# Redesigning a minibinder against a bacterial protein-tyrosine-phosphatase

The target is a bacterial protein-tyrosine-phosphatase; the sequence shown may be one domain of it.

Target sequence: MKKKYGVLFVCTGNTCRSPMAEGLLKIKLLGEFNRRISVKSAGILGISGSSATAHAIDAVFDYGADITKHVACGISEALLKESNLVLCMARNHREYLIERFPHFQDNYFLLKDFAAASKSAAPDIIDPIGATLAGYRECCQIIDEEIERILPVILRFVDDKFSN

Starting binder, 81 residues: MKFNEKQSDELIKKIEEVMKTYKLTEEEKSTLKYLLNKLKFMKKRKKNKAYFSEAFLDYFKKQMGKAGEDIYNFIKKLKKQ

Every structure and every binding outcome here is computed by a model, not measured, so whether any of these designs really binds is unknown.

## 1. Tyrosine 34 to isoleucine, with phenylalanine 41 to isoleucine

Are these two replacements on the binder's helix 2 a favourable change for binding the target? In the parent, here the starting binder, Tyr34 packs against the target's Ile27, Lys28, Tyr63 and Asp144 and hydrogen-bonds to Asp144 and Glu148. Phe41 lies against the target's Asp62 and Arg137.

No, the change is predicted to be strongly unfavourable, and the parent stays. The model finds no arrangement of the mutant it trusts, so new contacts cannot be read. A likely reason is that isoleucine has neither an aromatic ring nor a hydroxyl to replace what Tyr34 offers. The two losses cannot be separated.

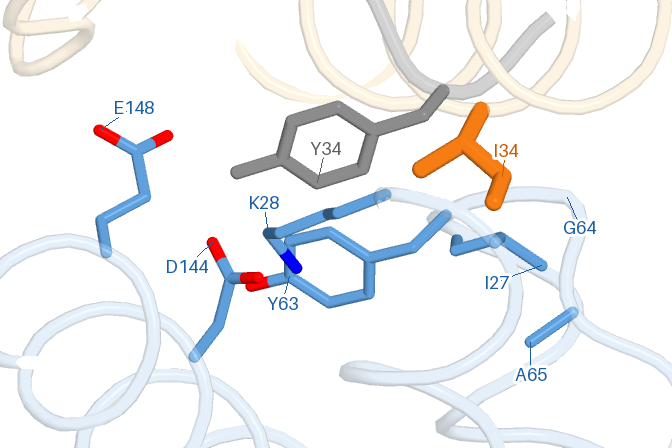
Close-up of tyrosine 34 to isoleucine, laid onto the earlier design's pose, with target residues including Ile27, Lys28, Tyr63, Asp144 and Glu148; the old side chain is gray, the new one orange and the target blue. Here and below, any dashes link polar atoms that lie close in one sampled model; the discussion ignores those that don't recur across predictions.

## 2. Lysine 38 to alanine, with asparagine 48 to threonine

Is there any binding benefit from this pair? Lys38, on helix 2 of the binder, packs on the target's Tyr63 and forms salt bridges with its Asp144 and Glu148. Asn48 sits in a loop and has no steady contact with the target.

None is predicted: the mutant ranks worse, and the parent is kept. Its pose is too uncertain to show what replaces the old contacts. Alanine carries no charge, so the loss of the salt bridges to two target acids is the probable cause, though threonine 48 came along too.

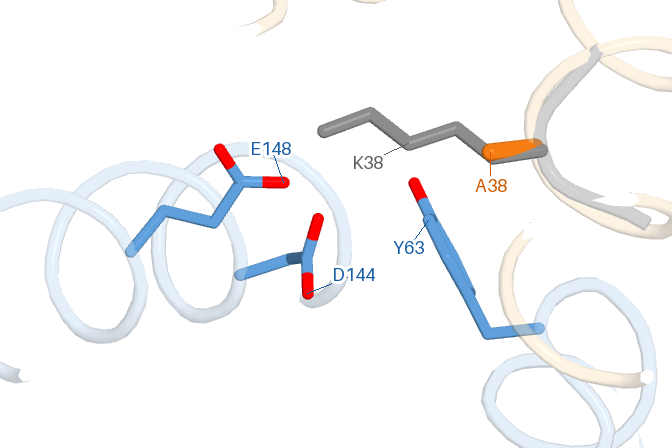
Close-up of lysine 38 to alanine, laid onto the earlier design's pose, with the target's Tyr63, Asp144 and Glu148.

## 3. Lysine 33 to glutamate, with alanine 55 to glycine

How does this mutant stack up against the parent on predicted binding? Lys33, on helix 2, only grazes the target's Tyr63. Ala55, on helix 3, rests against the target's Pro152.

Roughly level, so neither replacement is carried forward. Glu33 has no steady contact, and Gly55 now just skims Pro152. Elsewhere, the binder's Tyr34 also packs on the target's Glu148, and Ser53 hydrogen-bonds to that residue's backbone. These gains may offset the thinner contact at position 55, as both replaced side chains had little to lose.

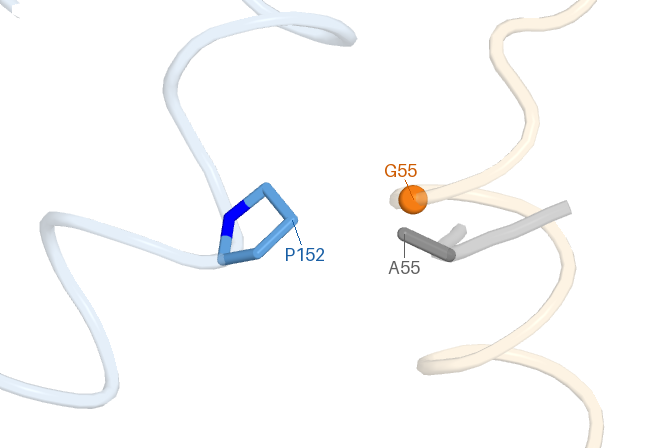
Close-up of alanine 55 to glycine, with the target's Pro152.

## 4. Tyrosine 59 to leucine, with methionine 64 to valine

What do these helix 3 replacements do to how well the binder recognises the target? The side chain of Tyr59 hydrogen-bonds to the backbone of the target's Lys28 and Leu30 and packs on Leu30, Phe33, Leu151 and Leu155. Met64 also packs on the target's Leu30.

Recognition is predicted to suffer badly, and the parent stands. No dependable pose emerges for the mutant. Leucine is greasy enough for the target's leucines but cannot make the hydrogen bonds of Tyr59, which plausibly matters here. Valine 64, shorter than methionine, may contribute as well.

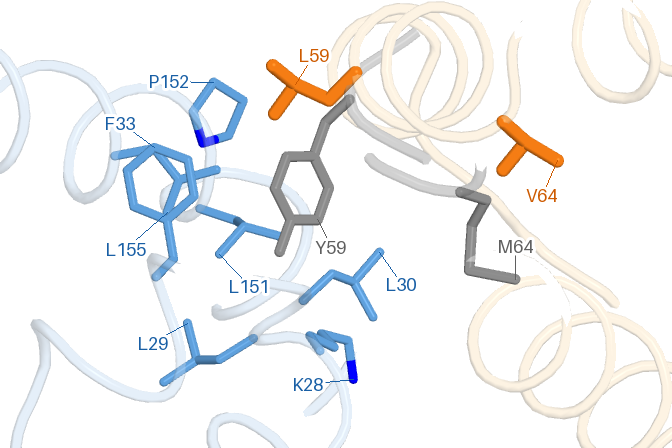
Close-up of tyrosine 59 to leucine and methionine 64 to valine, with target residues including Lys28, Leu30, Phe33, Leu151 and Leu155.

## 5. Phenylalanine 52 to leucine, with glutamine 63 to asparagine

What is the impact of this pair on the binding strength of the binder? Phe52, on strand 2, makes only slight contact with the target's Glu148. Gln63, on helix 3, packs against the target's Leu30 and Phe33.

Predicted binding strength falls sharply, and the parent is retained. The modelled complex is not reliable enough to list new contacts. Asparagine is shorter than glutamine and may reach Leu30 and Phe33 less well, but the contacts do not show which replacement does the harm.

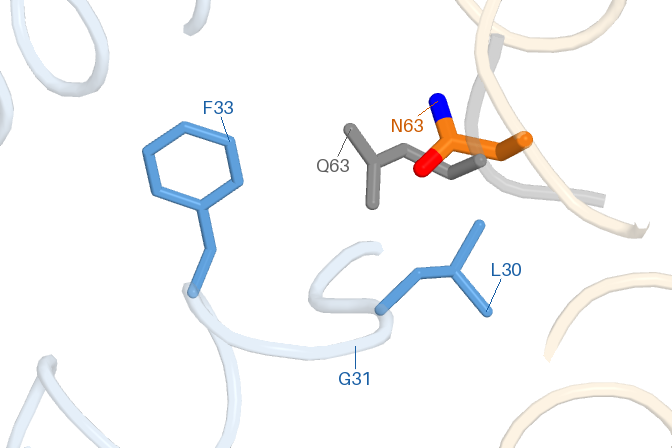
Close-up of glutamine 63 to asparagine, laid onto the earlier design's pose, with the target's Leu30, Gly31 and Phe33.

## 6. Glutamate 27 to aspartate, with phenylalanine 56 to threonine

Is complex formation with the target favoured or disfavoured by this pair? Glu27, on helix 2 of the binder, hydrogen-bonds to the target's Asn34 and packs on it. Phe56, on helix 3, packs against the target's Lys28, Glu148 and Leu151.

Strongly disfavoured, by prediction, so the parent does not change. Again the model commits to no clear pose. Aspartate keeps the negative charge of glutamate, whereas threonine gives up the whole aromatic ring of Phe56. That makes position 56 the likelier source of trouble, but this mutant alone cannot prove it.

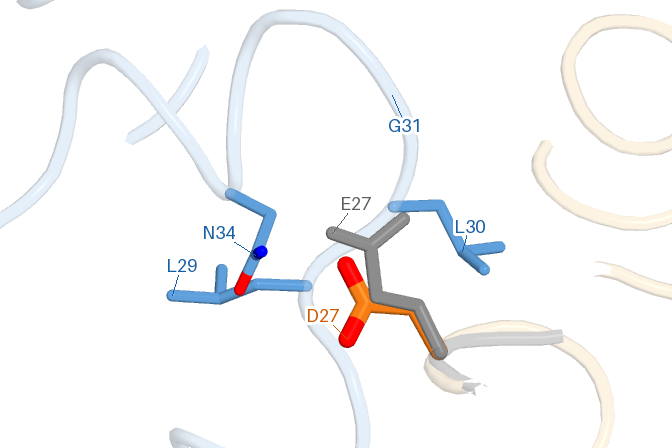
Close-up of glutamate 27 to aspartate, laid onto the earlier design's pose, with the target's Leu29, Leu30, Gly31 and Asn34.

## 7. Tyrosine 34 to arginine, with lysine 38 to valine

Could this be a favourable change for binding? Both residues face the target from helix 2. Tyr34 packs on Ile27, Lys28, Tyr63 and Asp144 and hydrogen-bonds to Asp144 and Glu148; Lys38 packs on Tyr63 and forms salt bridges with the same two acids.

No, it is predicted to be highly unfavourable, and the parent remains. The mutant has no trustworthy pose. The pair moves the positive charge from position 38 to position 34, and this seems not to make up for losing both the aromatic ring and the lysine.

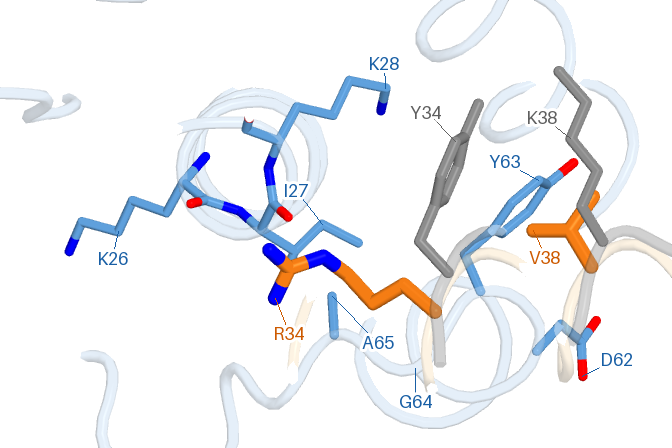
Close-up of tyrosine 34 to arginine and lysine 38 to valine, laid onto the earlier design's pose, with target residues including Ile27, Lys28, Asp62 and Tyr63.

## 8. Lysine 44 to arginine, with leucine 78 to isoleucine

Is there any binding benefit from two replacements away from the contact surface? Lys44 is on helix 2 and Leu78 on helix 4, and neither has a steady contact with the target.

Yes, a plain benefit is predicted, and the mutant becomes the new parent with both replacements. Yet Arg44 and Ile78 do not touch the target either. Elsewhere, the binder's Asn37 stops packing on the target's Asp62, and Arg45 comes close to Arg137, a residue of like charge. Neither shift looks helpful, so the contacts leave the gain unexplained.

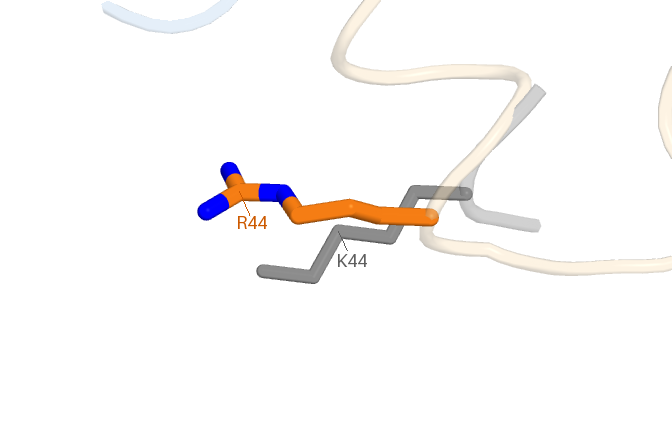
Close-up of lysine 44 to arginine, with no target residue close enough to be drawn.

## 9. Glutamate 27 to aspartate, with glutamine 63 to glutamate

How does this mutant stack up against the new parent? There, Glu27 packs on the target's Leu30 and its side chain hydrogen-bonds to the backbone of Gly31. Gln63 packs on the target's Leu30 and Phe33.

Well ahead of it, by prediction, so both replacements are carried forward. Asp27 keeps the contacts of Glu27 and adds packing on the target's Asn34, while Glu63 holds on to Leu30 and Phe33. Asn37 gains a hydrogen bond to the backbone of Phe61, and Arg45 no longer crowds Arg137. Both new side chains resemble the old ones in size, which may be why the contacts survive; the credit stays shared.

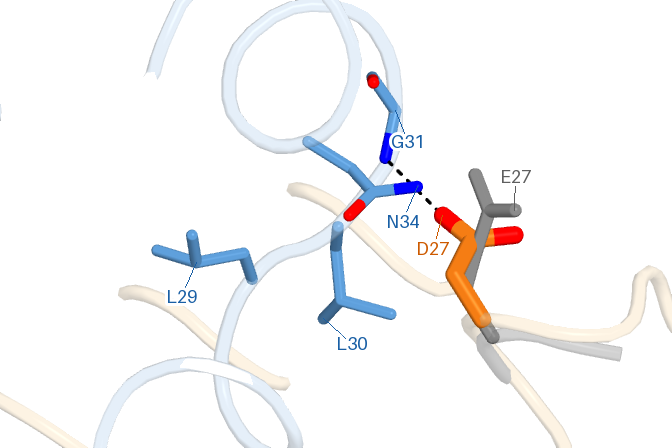
Close-up of glutamate 27 to aspartate, with the target's Leu29, Leu30, Gly31 and Asn34.

## 10. Tyrosine 34 to asparagine, with arginine 45 to leucine

What is the effect of this pair on how well the binder recognises the target? Tyr34 still packs on the target's Ile27, Lys28, Tyr63 and Asp144, with hydrogen bonds to Asp144 and Glu148. Arg45, further along helix 2, hydrogen-bonds to the target's Gln141.

Recognition is predicted to suffer severely, and the parent holds. No firm pose is found. Asparagine is polar but small and has no aromatic ring, a lack it shares with the isoleucine and arginine tried at this position. Leucine 45 cannot hydrogen-bond to Gln141 through its side chain, so it may add to the damage.

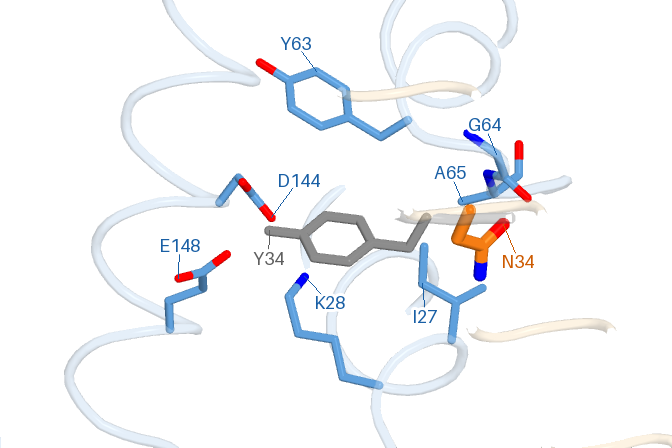
Close-up of tyrosine 34 to asparagine, laid onto the earlier design's pose, with target residues including Ile27, Lys28, Tyr63, Asp144 and Glu148.

## 11. Alanine 55 to glycine, with phenylalanine 60 to valine

What is the impact of these helix 3 replacements on binding strength? Ala55 packs on the target's Pro152, and Phe60 has only marginal contact with the target's Leu30.

Predicted binding strength increases plainly, and both replacements join the parent. Gly55 now merely brushes Pro152, and Val60 touches Leu30 as lightly as before. The binder's Tyr51 gains packing on the target's Glu145. That may help, but the contacts do not fully account for the result. Glycine 55 was level in its earlier pairing, which hints at valine 60 without isolating it.

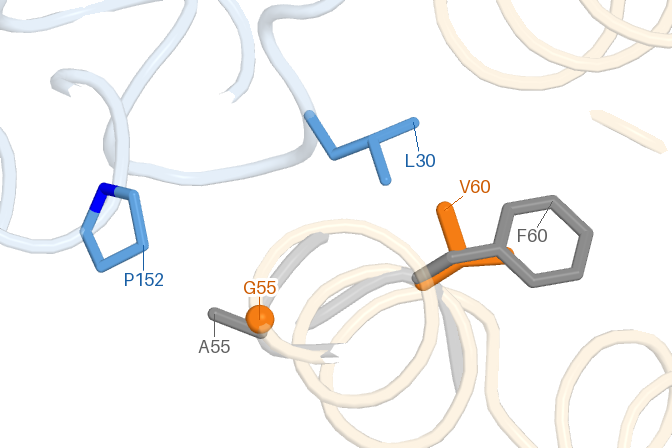
Close-up of alanine 55 to glycine and phenylalanine 60 to valine, with the target's Leu30 and Pro152.

## 12. Asparagine 48 to proline, with tyrosine 51 to glutamate

Is complex formation favoured or disfavoured by this pair? Asn48 is a loop residue without steady target contact. Tyr51, on strand 2, packs on the target's Glu145.

Disfavoured, the model predicts, and the parent is unchanged. Pro48 still touches nothing steadily, and Glu51 has only a faint contact with the target's Glu148. The binder's Asn37 also loses its hydrogen bond to the backbone of Phe61 and its packing on Gly64. A negative side chain facing an acidic patch of the target is a reasonable explanation.

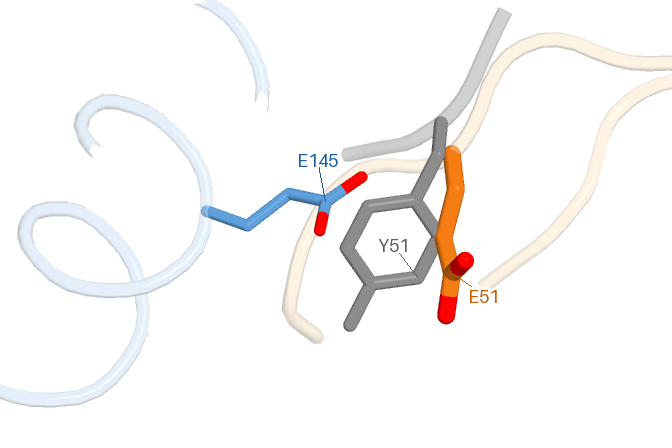
Close-up of tyrosine 51 to glutamate, with the target's Glu145.

## 13. Asparagine 37 to isoleucine, with glycine 55 to leucine

Would this be a favourable change for binding the target? The side chain of Asn37, on helix 2, hydrogen-bonds to the backbone of the target's Phe61 and packs on Tyr63 and Gly64. Gly55 lightly meets the target's Pro152.

No, a heavily unfavourable one is predicted, and the parent survives. The mutant's pose is too doubtful to interpret. Isoleucine cannot form the side-chain hydrogen bond of Asn37, and leucine is far bulkier than glycine beside Pro152. Either could be to blame.

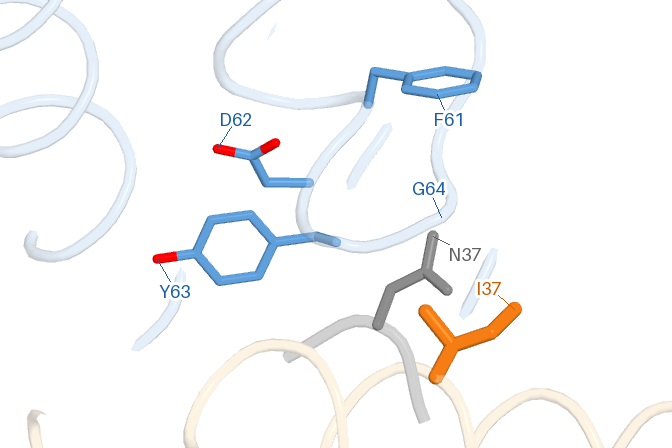
Close-up of asparagine 37 to isoleucine, with the target's Phe61, Asp62, Tyr63 and Gly64.

## 14. Arginine 45 to methionine, with tyrosine 59 to asparagine

Does any binding benefit come from this pair? In the parent, Arg45 sits near the target's Arg137, like charge beside like. Tyr59 hydrogen-bonds to the backbone of the target's Lys28 and Leu30 and packs on Leu30, Phe33, Leu151 and Leu155.

None is predicted; the pair is a serious liability, and the parent stays. Met45 has no steady contact, and Asn59 keeps only Leu155. The binder also loses Asn37's hydrogen bond to the backbone of Phe61 and Tyr51's packing on Glu145. Asparagine is probably too small and polar to fill the greasy site that Tyr59 occupied.

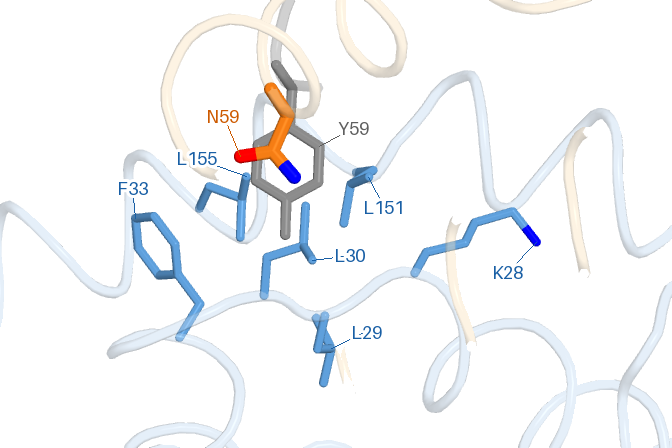
Close-up of tyrosine 59 to asparagine, with target residues including Lys28, Leu30, Phe33, Leu151 and Leu155.

## 15. Glutamate 28 to histidine, with lysine 46 to serine

How does this mutant compare with the parent? Glu28, on helix 2, packs on the target's Leu30. Lys46 is in a loop and has no steady contact with the target.

Behind it, by prediction, so the parent is kept. His28 makes only glancing contact with Leu30, and Ser46 touches nothing steadily. Thr31 loses its packing on Leu30, Asn37 its hydrogen bond to the backbone of Phe61, and Tyr51 its packing on Glu145. The weaker hold on Leu30 may explain the drop, though the pair leaves the cause open.

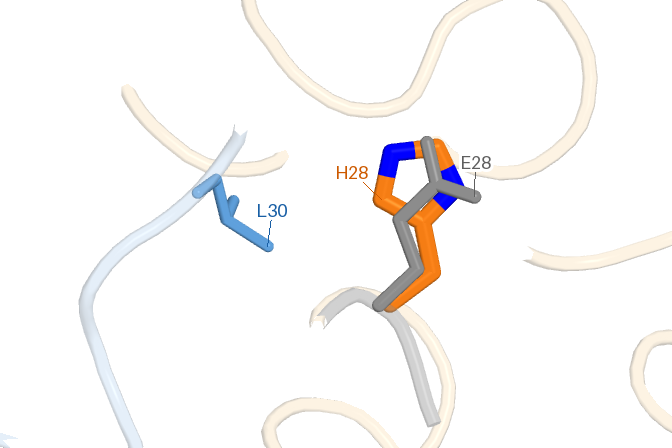
Close-up of glutamate 28 to histidine, with the target's Leu30.

## The best design

The best design is the parent left standing after trial 15. It differs from the start by aspartate 27, arginine 44, glycine 55, valine 60, glutamate 63 and isoleucine 78, and is predicted to bind far better.

Final binder: MKFNEKQSDELIKKIEEVMKTYKLTEDEKSTLKYLLNKLKFMKRRKKNKAYFSEGFLDYVKKEMGKAGEDIYNFIKKIKKQ

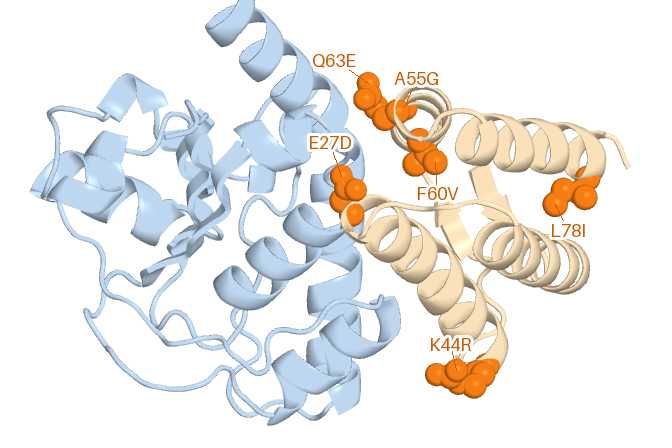
The whole final complex, with the target pale blue, the binder pale orange and the side chains that differ from the start as orange spheres.

## What this target wants from a binder

The predictions favor keeping an aromatic residue with a hydroxyl at binder positions 34 and 59. Isoleucine, arginine and asparagine all fail at 34, as do leucine and asparagine at 59, though always in company. Position 38 appears to need a positive charge for the target's Asp144 and Glu148, since alanine and valine both accompany losses. Near those acids and Glu145, a new negative charge, as at position 51, is best avoided.

Around the target's Leu30, the predictions favor a short acid at 27, glutamate at 28 and a longer polar side chain at 63, where glutamate fares well and asparagine does not. Aspartate 27 appears in both a failing and a winning pair, so its partner matters. Phenylalanine at 56 and asparagine at 37 look worth keeping, each on the evidence of one paired mutant. Position 55 tolerates glycine, while leucine there is suspect.

Finally, positions with little or no target contact, such as 44, 60 and 78, can still accompany predicted gains. Because every mutant carries two replacements, these remain leads to test one at a time.